Student: One residue stands out on this target surface: an aspartate near the end of a helix, with an alanine on either side. What should a binder offer it, and the surface around it? The target is a YciI family protein from Actinomycetota, and the binder is a nanobody. Here are the two starting sequences.
Target: MQYVMFMIPSVYGSADADEMPSPEMVDAMMTYNQELADAGVLESLNGLHPPTAGVQVRFGADGSSVSEMESAGAVGGYWILNVSSHEAAVEWARRCPALPGDVLELRQIQQMDDFPEDVQDVVAGYDL
Starting nanobody: QVQLQESGGGLVQAGGSLRLSCAASGSTENIYSMGWYRQAPGKQRELVAHSYSDGSLKYADSVKGRFTISRDNAKNTVYLQMNSLKPEDTAVYYCNALDRKSPFHQKAYWGQGTQVTVSS

Tutor: That aspartate is the target's Asp38. Its helix also presents Met30 and Gln34, and beside it runs a strand from Glu43 to Gly47. In the starting nanobody, Lys58 forms a salt bridge with Asp38 and Tyr52 hydrogen-bonds to it, while the CDR3 loop covers the methionines and lines up along the strand. Residues are numbered straight along each chain, not by an antibody scheme. Both the structures and the verdicts below are computer predictions, judged at the interface; none is a measurement.

Student: The first variant has two edits, Glu29 to Gly in CDR1 and Tyr52 to Gln in CDR2. Glu29 has no steady contact, and Tyr52 hydrogen-bonds to Asp38. What happens?

Tutor: The pair is expected to help, so both edits go into the template. Gln52 only grazes the target's Gln34, but the binder's His50 now hydrogen-bonds to Asp38. Perhaps the smaller contact at 52 leaves Asp38 freer for His50. The two edits aren't separated here.

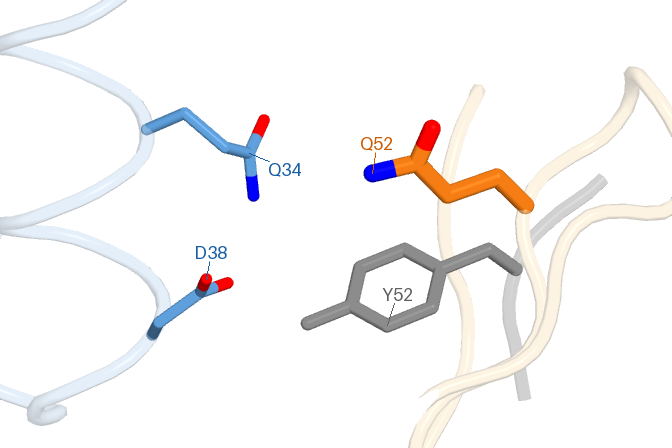
Tyr52 to Gln, with the old side chain gray, the new one orange and the target's Gln34 and Asp38 blue. Throughout, dashed lines are the polar contacts of just the one model drawn; the discussion ignores those that don't recur across predictions.

Student: Next, Phe104 to Leu in CDR3. Phe104 sits against the target's Pro21, Val26 and Met29, and its backbone hydrogen-bonds to the backbone of Gly47.

Tutor: Predicted binding is far weaker, and the template keeps Phe104. The model can't place Leu104 dependably, so its contacts can't be read. Leucine is still greasy but smaller and not aromatic, so it probably fills this pocket less well.

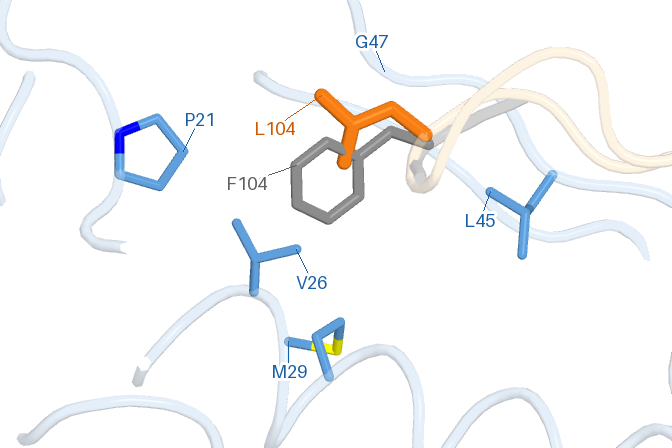
Phe104 to Leu, near the target's Pro21, Val26, Met29, Leu45 and Gly47.

Student: Now Tyr32 to Lys in CDR1 together with Leu98 to Arg in CDR3. Tyr32 hydrogen-bonds to Gln34, and Leu98 rests on Ala37.

Tutor: This variant is less likely to bind, by the model, and is dropped. Arg98 does gain a salt bridge with Asp38 and a hydrogen bond to the backbone of Ala37. But Lys32 finds no steady partner, and His50 loses its bond to Asp38. One inference is that the new positive charge competes for an aspartate that is already engaged.

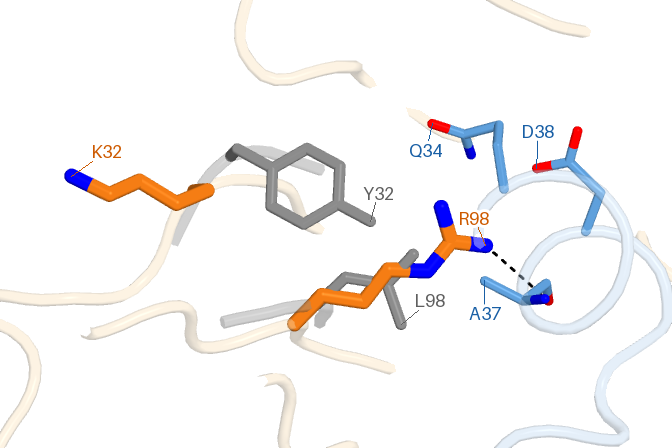
Leu98 to Arg and Tyr32 to Lys, near the target's Gln34, Ala37 and Asp38.

Student: What about Leu98 to Met alone? Leu98 still rests on Ala37 in the template.

Tutor: Predicted affinity rises, and Met98 is carried forward. Its contact moves to Leu42, in the loop after the helix. Methionine is also nonpolar, but longer and more flexible, which may suit this greasy patch.

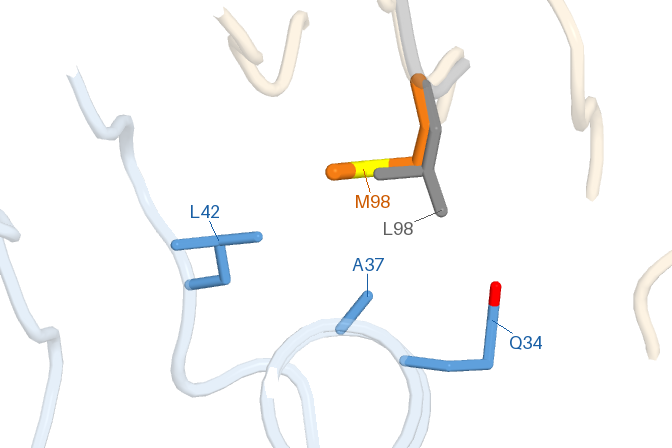
Leu98 to Met, near the target's Gln34, Ala37 and Leu42.

Student: Then His50 to Gln in CDR2, where His50 hydrogen-bonds to Asp38.

Tutor: The edit is expected to hurt, so His50 stays. Gln50 makes only slight contact with Asp38, and neighboring Gln52 loses a hydrogen bond to Gln34. Glutamine is polar but can't carry a positive charge, as histidine sometimes does, so it may be a poorer partner for an acid.

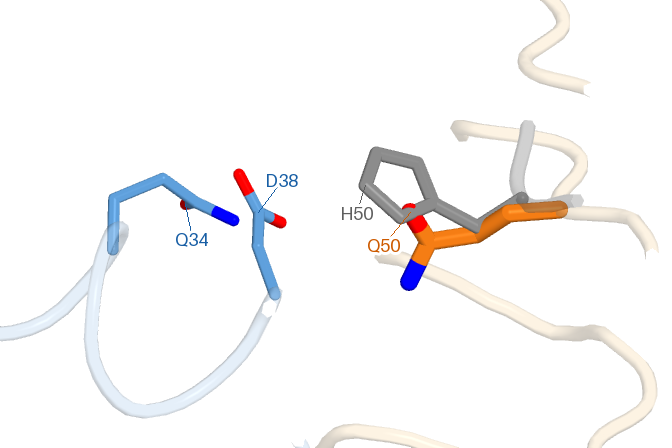
His50 to Gln, near the target's Gln34 and Asp38.

Student: His105 to Tyr is next, in CDR3. His105 lightly touches Leu45 and Asn46 on the strand.

Tutor: By the model, this variant is less likely to bind, and the template is unchanged. Oddly, Tyr105 presses more fully on Asn46. The hydrogen bond from Gln52 to Gln34 disappears, but the contacts don't really explain the result.

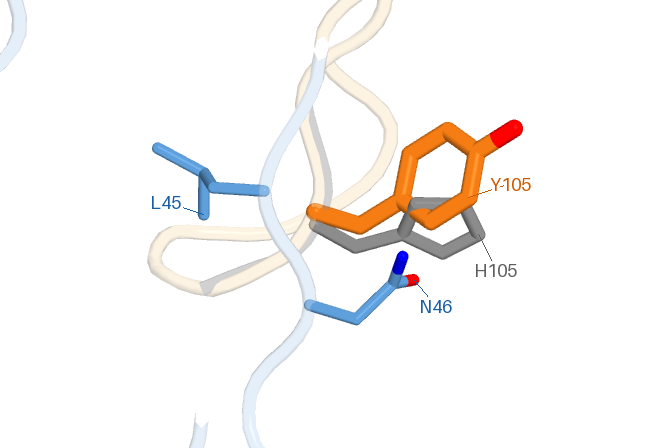
His105 to Tyr, near the target's Leu45 and Asn46.

Student: How about Arg100 to His, also in CDR3? Arg100 lies against Met30.

Tutor: It is predicted to be badly damaging, and Arg100 remains. His100 scarcely reaches Met30. Its side chain is shorter, so it probably covers less of the methionine.

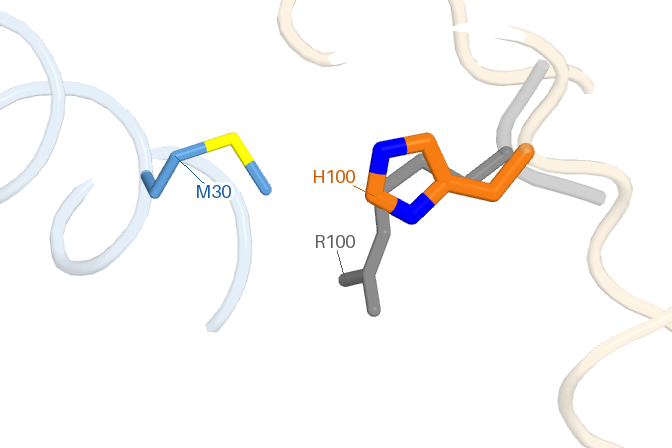
Arg100 to His, near the target's Met30.

Student: Three CDR3 edits now: Arg100 to Ile, Pro103 to Asp and Phe104 to Leu. Arg100 covers Met30, Pro103 lightly touches Val26, Met30, Asn33 and Leu45, and Phe104 fills its pocket by Pro21, Val26 and Met29.

Tutor: Predicted affinity falls sharply, and none of the three is kept. The whole binder shifts. Ile100 still covers Met30, but Asp103 only grazes His49, and Leu104 moves onto Met20 and Pro21. Framework contacts from Tyr37 and Gln44 are lost too. A charged aspartate probably suits this greasy area poorly, though the variant can't divide the blame.

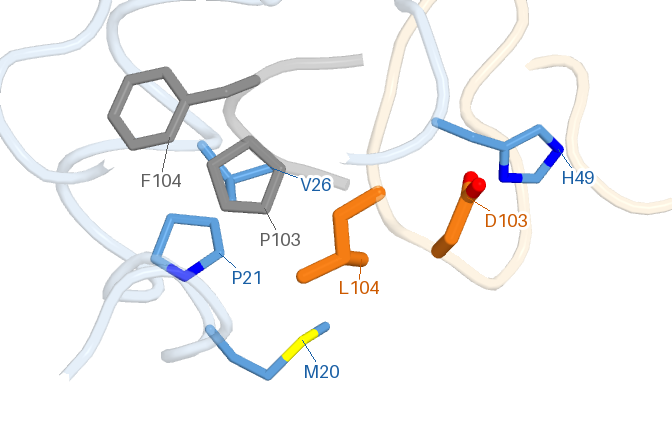
Phe104 to Leu and Pro103 to Asp, with the old binder laid onto the new pose, near the target's Met20, Pro21, Val26 and His49.

Student: Another triple: Tyr32 to Arg, Lys58 to Arg and Pro103 to Phe. In the template, Tyr32 lightly touches Gln34 and Ala37, Lys58 has its salt bridge with Asp38, and Pro103 has those same light contacts.

Tutor: The variant is much less likely to bind, by the model, so the template stands. None of the three new side chains is placed reliably, which leaves no contacts to interpret. Even the like-charged swap at 58 can't be judged on its own.

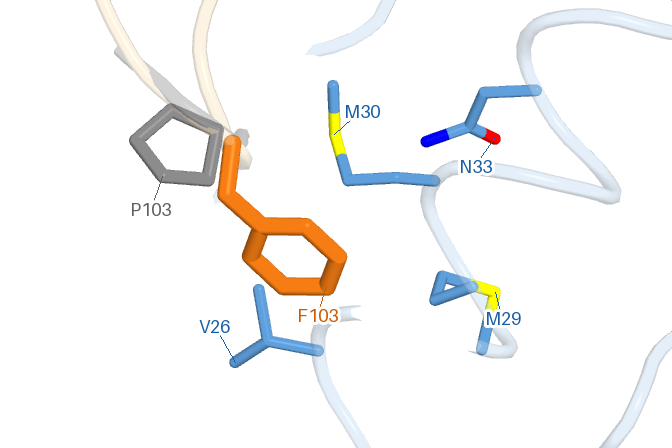
Pro103 to Phe, near the target's Val26, Met29, Met30 and Asn33.

Student: Next come His50 to Arg, Gln106 to Trp and Lys107 to Asn. His50 hydrogen-bonds to Asp38. Gln106 rests on Leu45 and pairs with it backbone to backbone. Lys107 lightly touches Glu43 and Ser44.

Tutor: Together they are predicted to be advantageous, and all three enter the template. Arg50 forms a salt bridge with Asp38, opposite charges meeting. Trp106 keeps the backbone bond and spreads over Met30, Asn33, Gln34, Leu42 and Leu45, as a large aromatic can. Asn107 touches what Lys107 did. Which edit matters most is not shown.

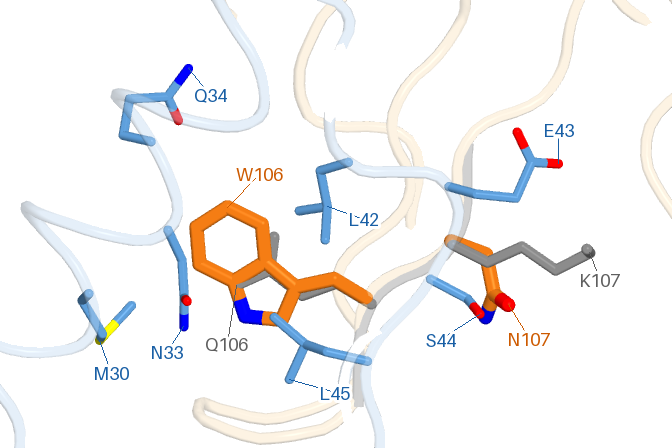
Gln106 to Trp and Lys107 to Asn, near the target's Met30, Asn33, Gln34, Leu42, Glu43, Ser44 and Leu45.

Student: From that template, Arg50 to His, Gln52 to Tyr and Trp106 to Met. Arg50 has the salt bridge, Gln52 hydrogen-bonds to Gln34, and Trp106 has its broad contact.

Tutor: Predicted binding is much weaker, and the edits are discarded. Tyr52 bonds to Asp38, but His50 has no steady contact. Met106 keeps the backbone bond and touches only Leu42 and Leu45. The lost charge pair and the smaller side chain at 106 may both contribute.

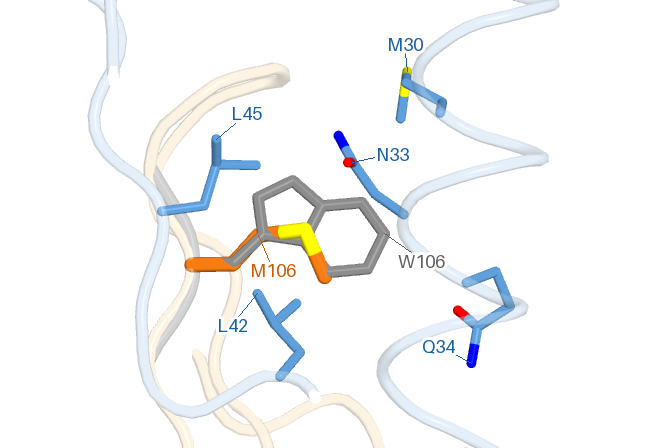
Trp106 to Met, near the target's Met30, Asn33, Gln34, Leu42 and Leu45.

Student: Does Trp106 to Tyr, by itself, tell us more? The tryptophan spans helix and strand, as before.

Tutor: It does: this single edit is expected to hurt badly, and Trp106 stays. Tyr106 keeps the backbone bond but reaches only Met30 and Leu45. Tyr32, Met98 and Arg100 each lose a contact as well. Tyrosine is aromatic but smaller, so it likely covers less.

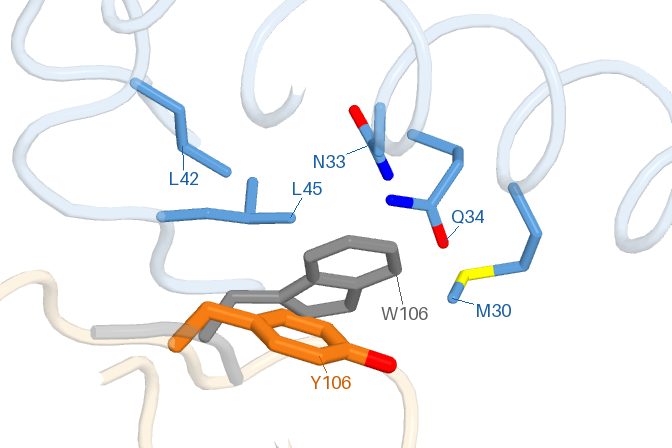
Trp106 to Tyr, near the target's Met30, Asn33, Gln34, Leu42 and Leu45.

Student: Now Arg50 to Asn with Arg100 to Lys. Arg50 holds Asp38, and Arg100 covers Met30.

Tutor: The pair is predicted to be very damaging, and both arginines stay. Asn50 is uncharged and only brushes Asp38. Lys100 hydrogen-bonds to Gln34 instead of covering Met30, and Tyr32 and Gln52 lose their own bonds to Gln34. The two effects can't be told apart.

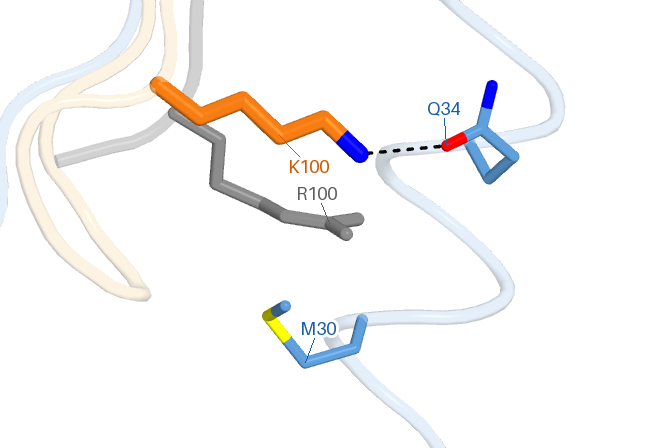
Arg100 to Lys, near the target's Met30 and Gln34.

Student: Tyr32 to Leu, alone? Tyr32 hydrogen-bonds to Gln34.

Tutor: Predicted affinity drops a long way, so Tyr32 stays. Leu32 has no steady contact, and its side chain can't hydrogen-bond, which probably matters beside a polar glutamine. Trp110 gains a bond to Glu43, but Pro103 and Phe104 lose some of their grip.

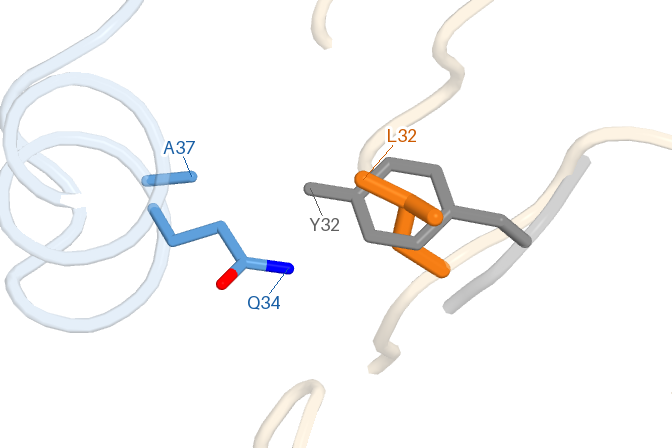
Tyr32 to Leu, near the target's Gln34 and Ala37.

Student: Arg50 to Glu, Gln52 to Met and Phe104 to Ile come together next. The old residues hold Asp38, Gln34 and the Pro21, Val26 and Met29 pocket.

Tutor: The model makes this variant far less likely to bind, and the template is untouched. No new side chain has a dependable position. Glu50 would put a negative charge near Asp38, a likely repulsion, but the other edits may matter as much.

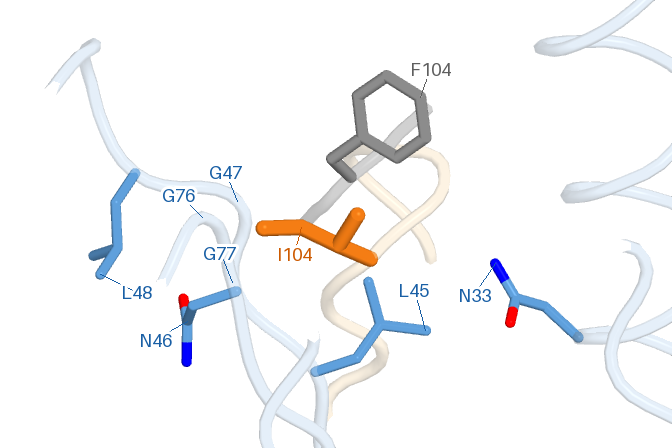
Phe104 to Ile, laid onto the earlier design's pose, near the target's Asn33, Leu45, Asn46, Gly47, Leu48, Gly76 and Gly77.

Student: And His105 to Arg with Trp106 to Gln? His105 now hydrogen-bonds to Asn46, and Trp106 has its wide contact.

Tutor: The pair is predicted to be tolerated, with binding about level, so the template doesn't change. Arg105 only skims Leu45 and Asn46, and Gln106 keeps Leu45 and the backbone bond. Tyr32, Met98 and Pro103 each lose a contact. Those losses would suggest a penalty, and the contacts don't explain why none appears.

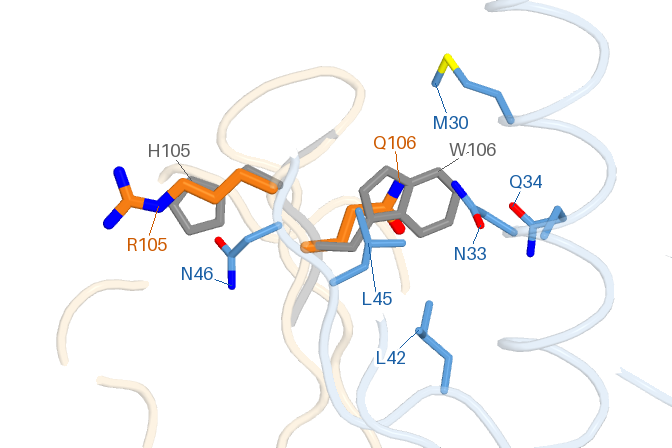
Trp106 to Gln and His105 to Arg, near the target's Met30, Asn33, Gln34, Leu42, Leu45 and Asn46.

Student: One more triple: Tyr32 to Leu, Phe104 to Ile and Asn107 to Val. Tyr32 bonds to Gln34, Phe104 fills its pocket, and Asn107 lightly touches Glu43 and Ser44.

Tutor: It is expected to hurt severely, and the template holds. The new side chains can't be placed with confidence. Leu32 is already predicted to be damaging alone, so the variant says little about Ile104 or Val107 individually.

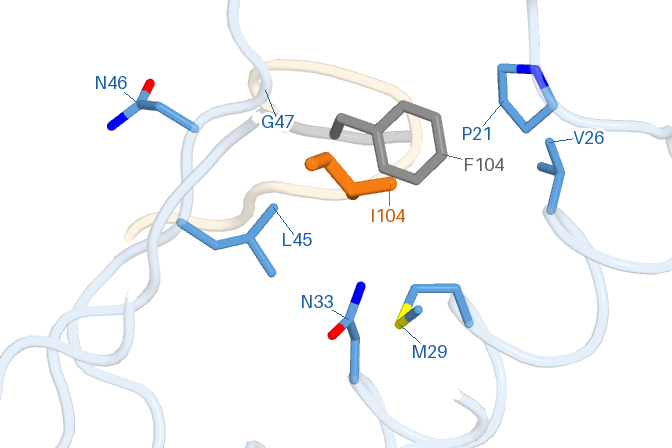
Phe104 to Ile, laid onto the earlier design's pose, near the target's Pro21, Val26, Met29, Asn33, Leu45, Asn46 and Gly47.

Student: Which design ends up best?

Tutor: The template from the Arg50, Trp106 and Asn107 variant, which also carries Gly29, Gln52 and Met98. Its predicted binding is far stronger than the starting nanobody's.
Best design: QVQLQESGGGLVQAGGSLRLSCAASGSTGNIYSMGWYRQAPGKQRELVARSQSDGSLKYADSVKGRFTISRDNAKNTVYLQMNSLKPEDTAVYYCNAMDRKSPFHWNAYWGQGTQVTVSS

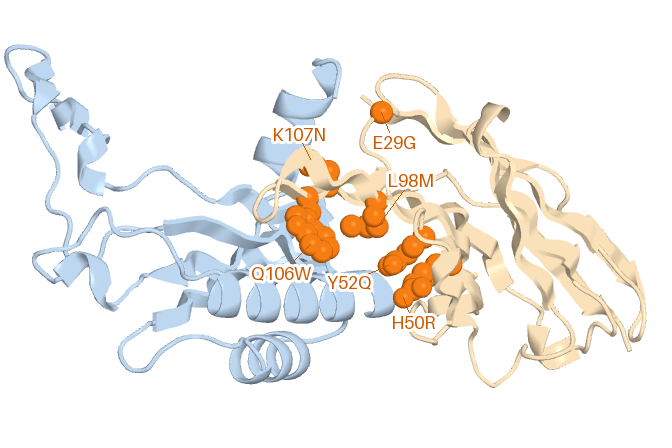
The whole final complex, target pale blue and binder pale orange, with the side chains that differ from the start as orange spheres.

Student: So what does this target want from a binder?

Tutor: The predictions favor positive charge facing Asp38: Lys58 with Arg50, or His50 before it. Uncharged Gln50 looks worse alone, and Asn50 and Glu50 appear only in losing combinations. More positive charge isn't automatically better, as the Arg98 variant suggests.

Opposite Gln34, they favor Tyr32; leucine fails alone, and lysine and arginine fail in company. At 98, a flexible, nonpolar methionine is preferred to leucine.

In CDR3, keep Phe104 in the pocket of Pro21, Val26 and Met29, since leucine alone is heavily penalized. Keep Arg100 over Met30: histidine fails alone, and isoleucine and lysine fail alongside other edits. Pro103 is best left alone too, though its replacements were never isolated.

Position 106 needs more caution. Tryptophan is clearly favored over tyrosine, yet glutamine comes out level when paired with Arg105, so a large aromatic isn't proven essential. Through all of this, preserve the backbone pairing of 104, 106 and 108 with the target's Gly47, Leu45 and Glu43. Whether any of these designs truly binds remains unknown.